# Reading a nanobody interface on an RNase activity regulator

The surface this nanobody covers is a set of β-strands and neighboring loops, where acidic side chains lie among aromatic rings. It belongs to a regulator of ribonuclease activity B domain-containing protein from Gammaproteobacteria.

Target sequence: MNFPDDTDGDVLRSLDESGFDFSKPTTIDFNIDFVSWPPHPDAISKLKEFAGAVEIYEPDEEYSGYVLFNIHQILSYELVIDTQENVTTLMAEYGGVCESWGVFS

Starting nanobody: QVQLVESGGGMVQPGGSLRLSCAASGFTFRRSLMSWVRRAPGKGPEWVSTIRPGGLGTNYADSVKGRFTISRDNAKNTLYLQMNSLKPEDTALYYCAAQDLKTFDQHWGQGTQVTVSS

This is the structural model for those sequences.
């Protein structure tokens, strides 16, 4: 498969080289970081409307807080880019940014 | 340094039970997605089960549903797999795997052998 030369394309290229099956739906986790903790309750409500469910990971001594959601779909460059952009736009007024994602393979 | 050390493998008769453990260190276990993956002789890796950091989000391969139970103890940094009603086709090297859900880095253990034979 042919992927763009950027961070997301590099991850997809690495998955392709490792034999990832792009023909089947998979669970794709997306991470959302916030400039301040906790996120506004409305941010969480909007994310649940978008994704159905979220996982909230409170800050501790070692890690900042963050929020995770997942989707179960055919993995593609366009999907991950559009998802990150749409969620970042949705979260912008709450200081949220979605700029990382992963699949278990 | 990251370590994942599986244990609890062995030989067992069909219909028997085993409990695998995976001791974790060198990363934030309680924030990691944890999985069991097995590799049977002459075959590629087969995903078995996954448990999310909170412990309530579990999923299983169809071939093991109802027989295997994944669990974790975040206070002890330990992942478990309870395997009941074992079959010869469950014979494999069982690997513990971790994925950080913020960075998506992955870590793998060396595996523990499970052999089911009459």
């Amino acid at each position: 498969m042919n992927f763009p030369d950027d961070t997301d394309g590099d991850v997809l290229r690495s998955l392709d080289e490792s034999g990832f099956d792009f023909s089947k739906p998979t669970t794709i986790d997306f991470n959302i970081d916030f400039v301040s903790w906790p996120p506004h309750p409305d941010a969480i409500s909007k994310l649940k409307e978008f994704a159905g469910a979220v996982e909230i990971y409170e800050p501790d001594e070692e890690y900042s807080g963050y929020v995770l959601f997942n989707i179960h779909q055919i993995l593609s460059y366009e999907l991950v880019i559009d998802t990150q952009e749409n969620v970042t736009t949705l979260m912008a007024e709450y200081g949220g940014v979605c700029e990382s994602w992963g699949v278990f393979s | 340094q990251v370590q994942l050390v599986e244990s609890g493998g062995g030989m067992v008769q069909p219909g028997g039970s085993l409990r695998l453990s995976c001791a974790a260190s060198g990363f934030t276990f309680r924030r990691s997605l944890m999985s069991w993956v097995r590799r049977a002789p002459g075959k590629g890796p087969e995903w078995v089960s996954t448990i999310r950091p909170g412990g309530l989000g579990t999923n299983y391969a169809d071939s093991v549903k109802g027989r295997f139970t994944i669990s974790r103890d975040n206070a002890k940094n330990t992942l478990y797999l309870q395997m009941n009603s074992l079959k010869p086709e469950d014979t494999a090297l069982y690997y513990c795997a971790a994925q950080d859900l913020k960075t998506f880095d992955q870590h793998w253990g060396q595996g523990t052998q499970v052999t089911v034979s009459s």

Every structure and outcome here comes from a computational prediction, not from an experiment. Each mutant is built on and compared with the incumbent, the best design so far. Numbering runs sequentially along each chain and follows no antibody scheme.

## The acidic patches and CDR3

What happens when R31A in CDR1 is combined with R52F in CDR2? The mutant is predicted to bind far more weakly. The arginines form salt bridges, R31 with target D60 and R52 with target D29 and E55. Without them the model cannot place the binder reliably, plausibly because of the lost charges, though neither mutation is tested alone.

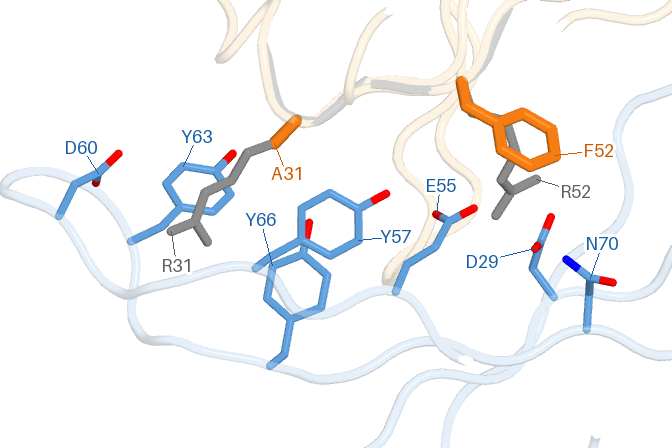
R31A and R52F laid onto the incumbent's pose near target D29, E55 and D60, with old side chains gray, new ones orange and target residues blue. The close-ups each come from a single predicted structure, whose polar contacts are dashed; some don't hold up in repeat predictions, and the text doesn't count them.

How does Q106K in CDR3 fare? It underperforms in silico. The glutamine only grazes the target, whereas lysine hydrogen-bonds to target S105. However, the binder shifts and its S35 and V37 leave target F104, which may outweigh the new bond.

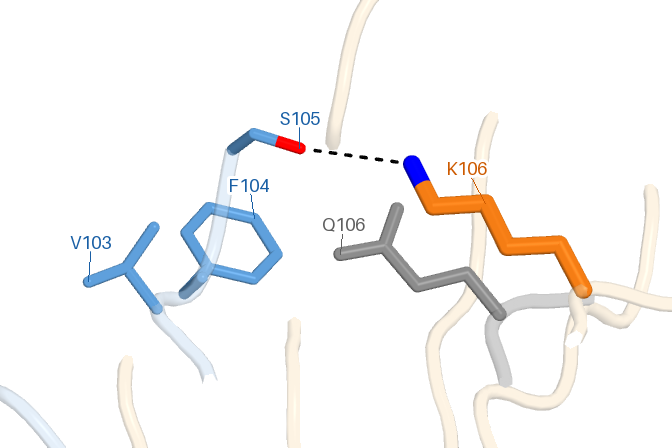
Q106K beside target V103, F104 and S105.

What does an aromatic ring do in CDR3, with K102Y? The calculation strongly disfavors it. K102 pairs with target D33 and rests against target Y66. Neutral tyrosine cannot form that salt bridge, and no dependable binding mode emerges.

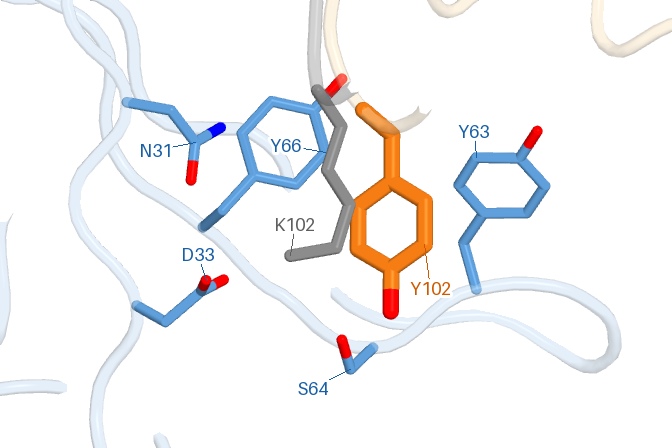
K102Y laid onto the incumbent's pose near target D33 and Y66.

And if the charge is kept, with K102R? This is predicted to weaken binding. Arginine still pairs with target D33, but it leaves target Y66, the pose moves, and binder L101 and F104 lose contacts with target N31. Shape seems to matter here as well as charge.

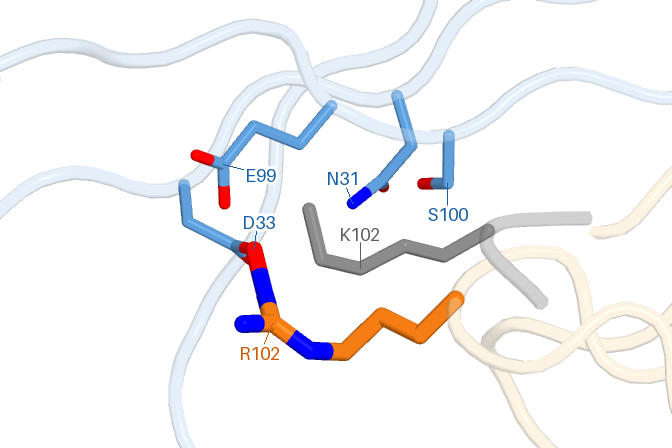
K102R near target N31 and D33, with the old binder laid onto the new pose.

Does the opposite exchange in CDR1, R31K, make a difference? It outperforms the start in silico and becomes the incumbent. Lysine keeps the salt bridge to target D60 and the hydrogen bond to the target's E58 backbone, while giving up target S64, Y63 and Y66. Binder D100 and K102 now lie against target Y63, which may compensate, although D100 also nears the like-charged target E62.

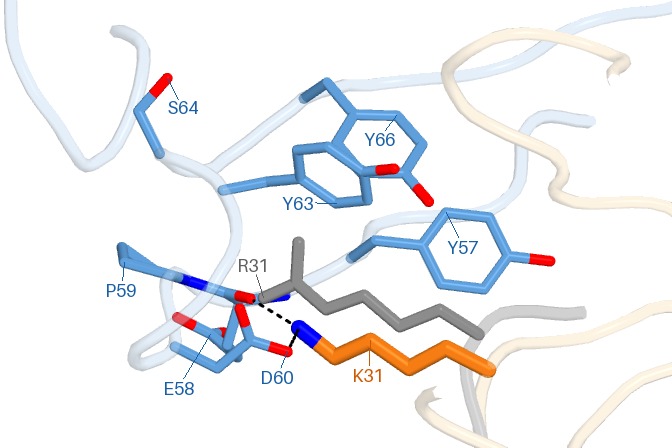
R31K among target E58, D60, Y63 and Y66.

## The strand face and its flanking loops

What comes of pairing G55T in CDR2 with L101P in CDR3? The mutant is predicted to bind more tightly, and both mutations carry forward. In a shifted pose, T55 hydrogen-bonds to target E55, where glycine had no stable contact. P101 retains leucine's backbone bond to target N31 and its contact with target L68, and adds the target's Y63 and Y66 rings. Proline may also stiffen the loop, but the credit cannot be divided.

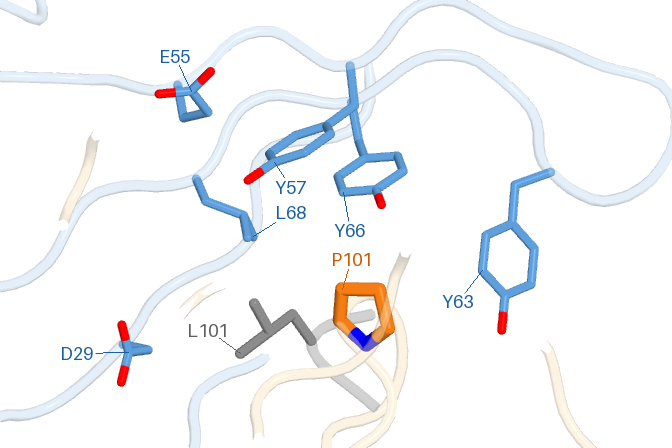
L101P near target Y63, Y66 and L68.

How does a longer side chain in CDR1, S35M, compare? It underperforms by a wide margin in silico. Both residues touch target F104, but with methionine, binder K31 loses target E62 and Y63, and binder L33 moves from target D29 to target F104. Extra bulk may disturb the neighbors, though the contacts hardly explain so large a drop.

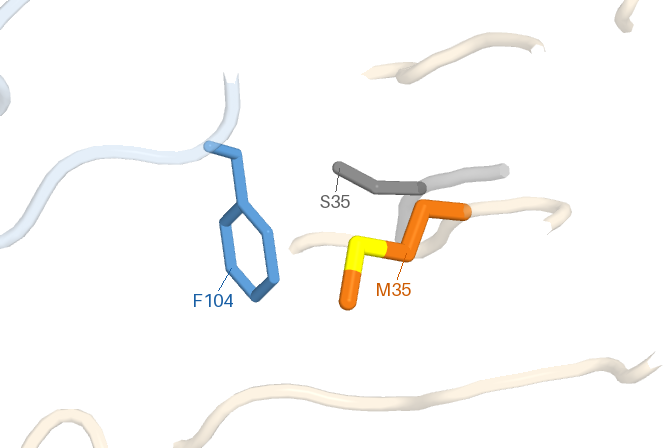
S35M beside target F104.

What about L33H, nearby in CDR1? By the model, this mutant is much less likely to bind. Leucine lies against target D29, while histidine leaves the binder's placement uncertain. A flat, polar ring may fit this spot poorly.

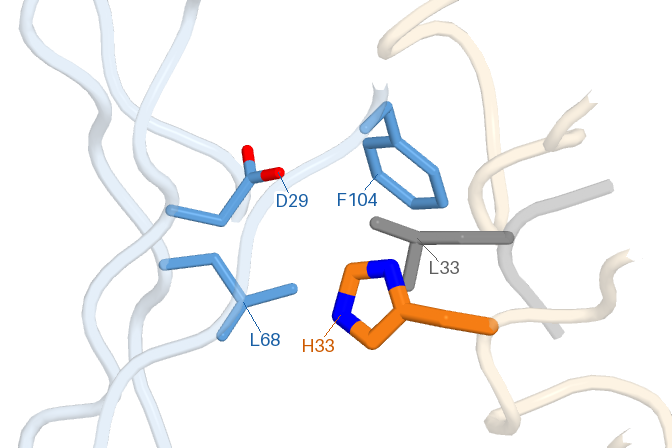
L33H with target D29, L68 and F104.

Can leucine stand in for lysine in CDR3, as K102L? Predicted binding is far weaker. Leucine preserves the contacts with target Y63 and Y66 and the backbone bond to target S100. It loses the salt bridge to target D33 and the hydrogen bonds to target S64, suggesting that lysine's charged tip matters.

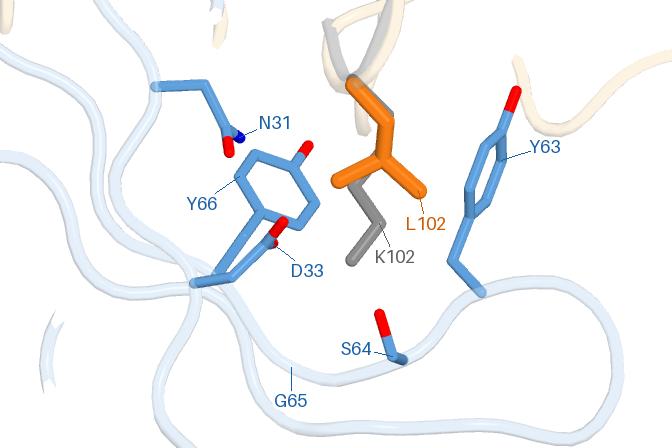
K102L among target D33, Y63, S64 and Y66.

What follows when a CDR2 glycine gains a side chain, in G54I? Predicted binding is essentially unchanged, so glycine stays. Isoleucine settles against target E55 and Y57, which glycine only brushes, but binder T28 and K31 lose their links to target E62. Gains and losses may cancel.

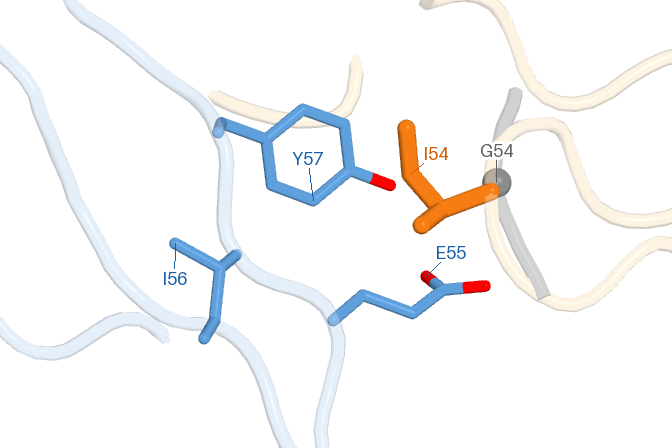
G54I beside target E55, I56 and Y57.

Does one added hydroxyl matter, with F104Y in the binder's CDR3? It is strongly disfavored by the calculation. The phenylalanine lies across two target strands, at D29 to N31 and S100 to G102. Tyrosine yields no trustworthy pose, perhaps because its hydroxyl finds neither room nor a partner.

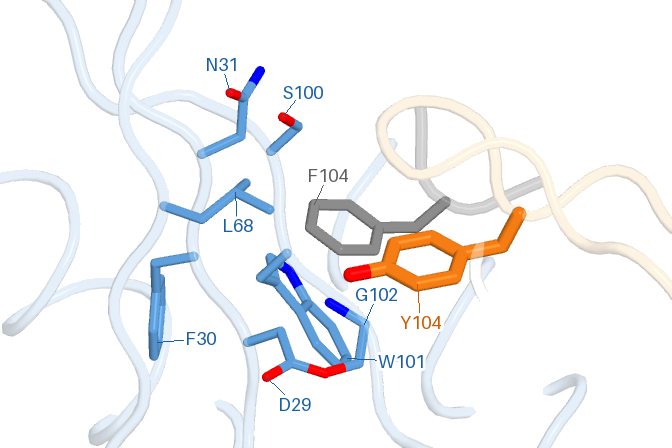
Binder F104Y near target D29, F30, N31 and W101.

How does trading an amide for a hydrocarbon, Q99I in CDR3, turn out? It is predicted to strengthen binding and joins the incumbent. Glutamine's hydrogen bond to the target's V103 backbone disappears, but isoleucine stays against target F104, and binder L33 now reaches that ring too. A more hydrophobic setting for the ring seems worth the lost bond.

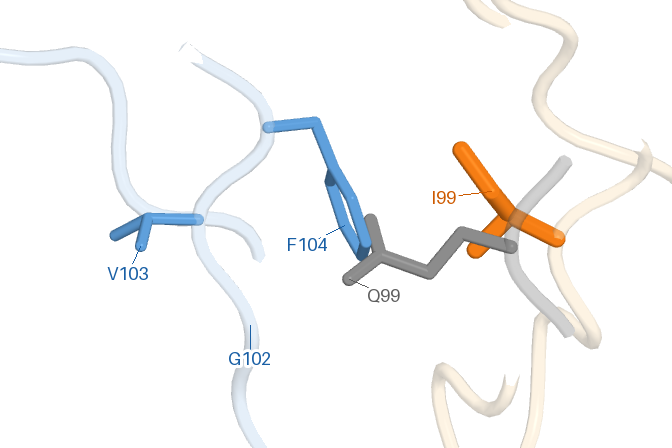
Q99I beside target G102, V103 and F104.

What does K102Y do in this altered CDR3? It underperforms the incumbent in silico. This time tyrosine has a defined position, touching target Y63 and keeping the backbone bond to target S100. It gives up target D33, S64 and Y66, again pointing to a site suited to lysine.

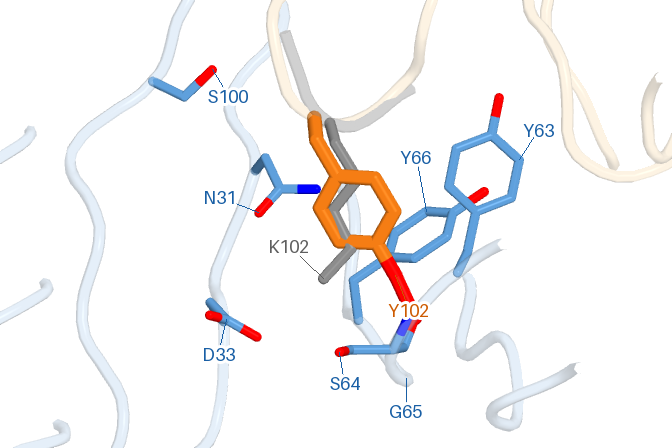
K102Y among target D33, Y63, Y66 and S100.

What if CDR1 takes L33K while CDR3 returns to leucine with P101L? The pair is predicted to weaken binding greatly. K33 gains a salt bridge to target D29 but leaves target F104, and L101 trades target Y66 for target D29. Binder W47 and T50 also lose contacts with target F104 as other residues gain them. The new salt bridge apparently cannot offset the losses, and either mutation could be responsible.

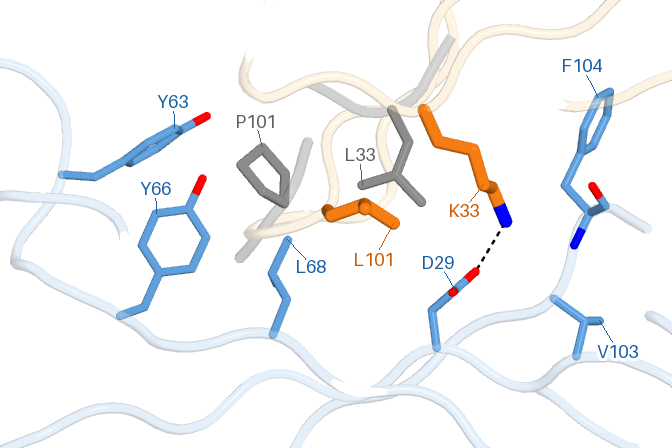
L33K and P101L near target D29, Y66, L68 and F104.

How do two tyrosines fare, K31Y in CDR1 and D100Y in CDR3? The model finds this mutant far less likely to bind. In the incumbent, K31 pairs with target D60 and D100 hydrogen-bonds to target Y63. The mutant has no reliable placement, so the missing salt bridge is only a plausible cause.

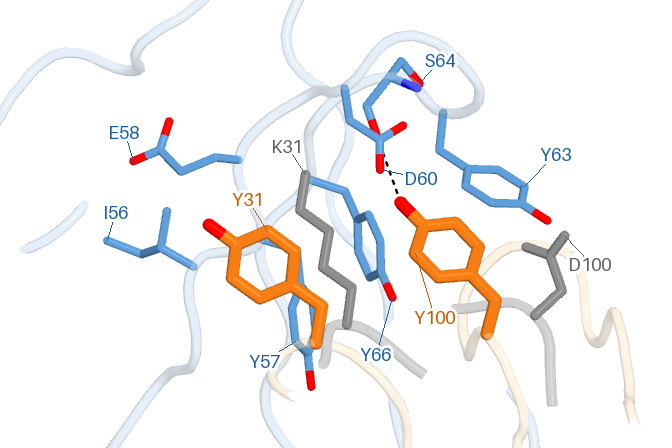
K31Y and D100Y near target Y57, D60 and Y63.

What results from G54Y in CDR2 together with F104V in the binder's CDR3? The mutant falls far behind in silico. Valine is probably too small to span the target strands as phenylalanine does, while tyrosine adds bulk near target E55 and Y57. The pose is uncertain, and the two effects cannot be separated.

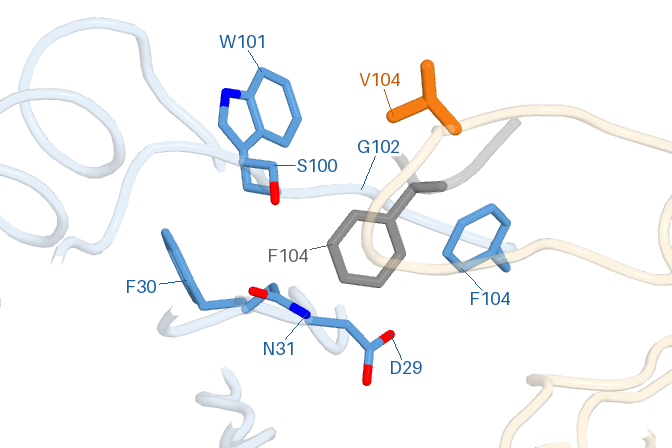
Binder F104V laid onto the incumbent's pose near target D29, N31 and W101.

## The surface facing CDR2

How do T50I and P53M, both in CDR2, compare with the incumbent? Together they are predicted to bind much more weakly. I50 still touches target F104 but lacks threonine's hydrogen bond to its backbone. M53 keeps target Y57 and adds target L68, while binder L56 loses its backbone bond to target N70. Added hydrophobic contact may be poor payment for these bonds.

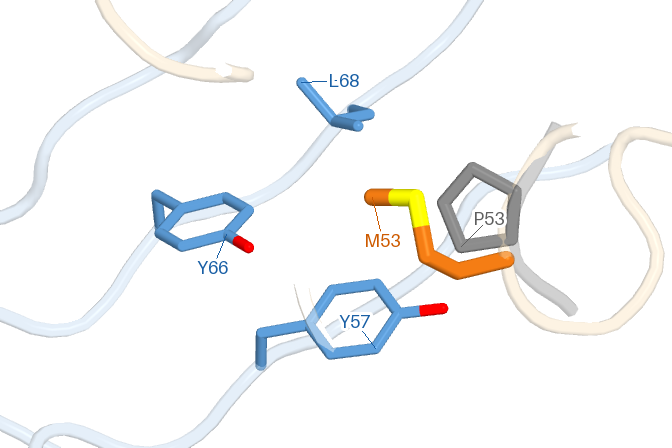
P53M beside target Y57, Y66 and L68.

What does N59H, further along CDR2, bring? The calculation disfavors it heavily. Asparagine scarcely reaches target T27, whereas histidine presses against it and forms a hydrogen bond. Binder T50 stops packing against target F104, but the contacts do not account for the size of the loss.

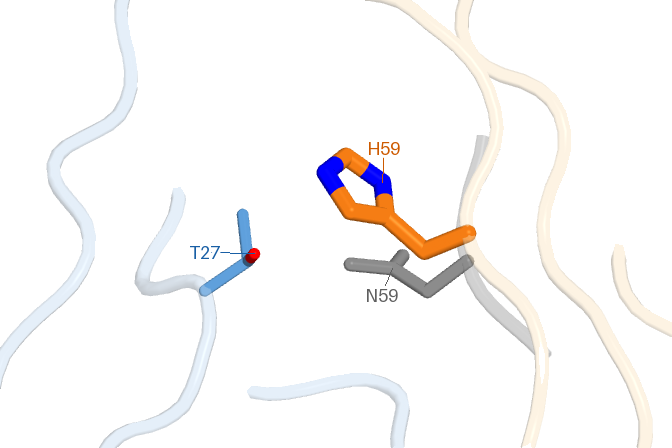
N59H beside target T27.

## The whole interface

The best design in the series carries R31K, G55T, Q99I and L101P. It far outperforms the start in silico, and its interface is modelled with confidence.

Its sequence: QVQLVESGGGMVQPGGSLRLSCAASGFTFRKSLMSWVRRAPGKGPEWVSTIRPGTLGTNYADSVKGRFTISRDNAKNTLYLQMNSLKPEDTALYYCAAIDPKTFDQHWGQGTQVTVSS

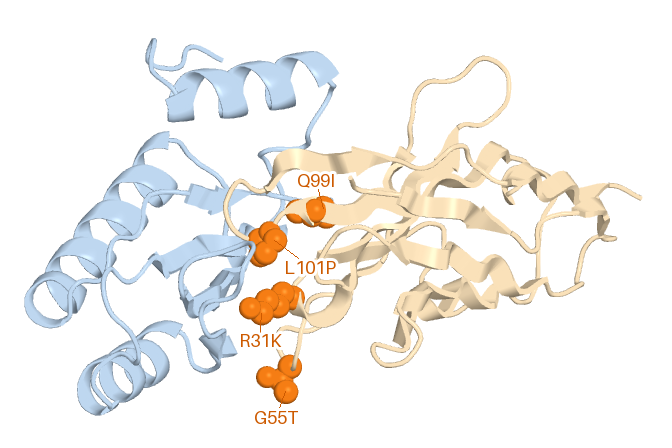
The whole final complex, with the target pale blue, the binder pale orange and side chains that differ from the start as orange spheres.

The predictions favor a binder that meets the target's acids with well-placed positive charges: K31 at target D60, R52 at target D29 and K102 at target D33. Lysine ranks above arginine at binder positions 31 and 102, and above leucine and tyrosine at 102. R52 is never tested alone.

They also favor close nonpolar packing. Binder F104 spans the target strands, while binder L33 and I99 flank the target's own F104, whose backbone hydrogen-bonds to binder W47 and T50. Binder T55, bonded to target E55, and P101, against target Y66 and L68, are supported as a pair.

By these calculations, the things to avoid in the binder are removing those positive charges, adding a hydroxyl at 104, and placing methionine at 35 or histidine at 33 or 59. A new contact is best judged alongside whatever it displaces.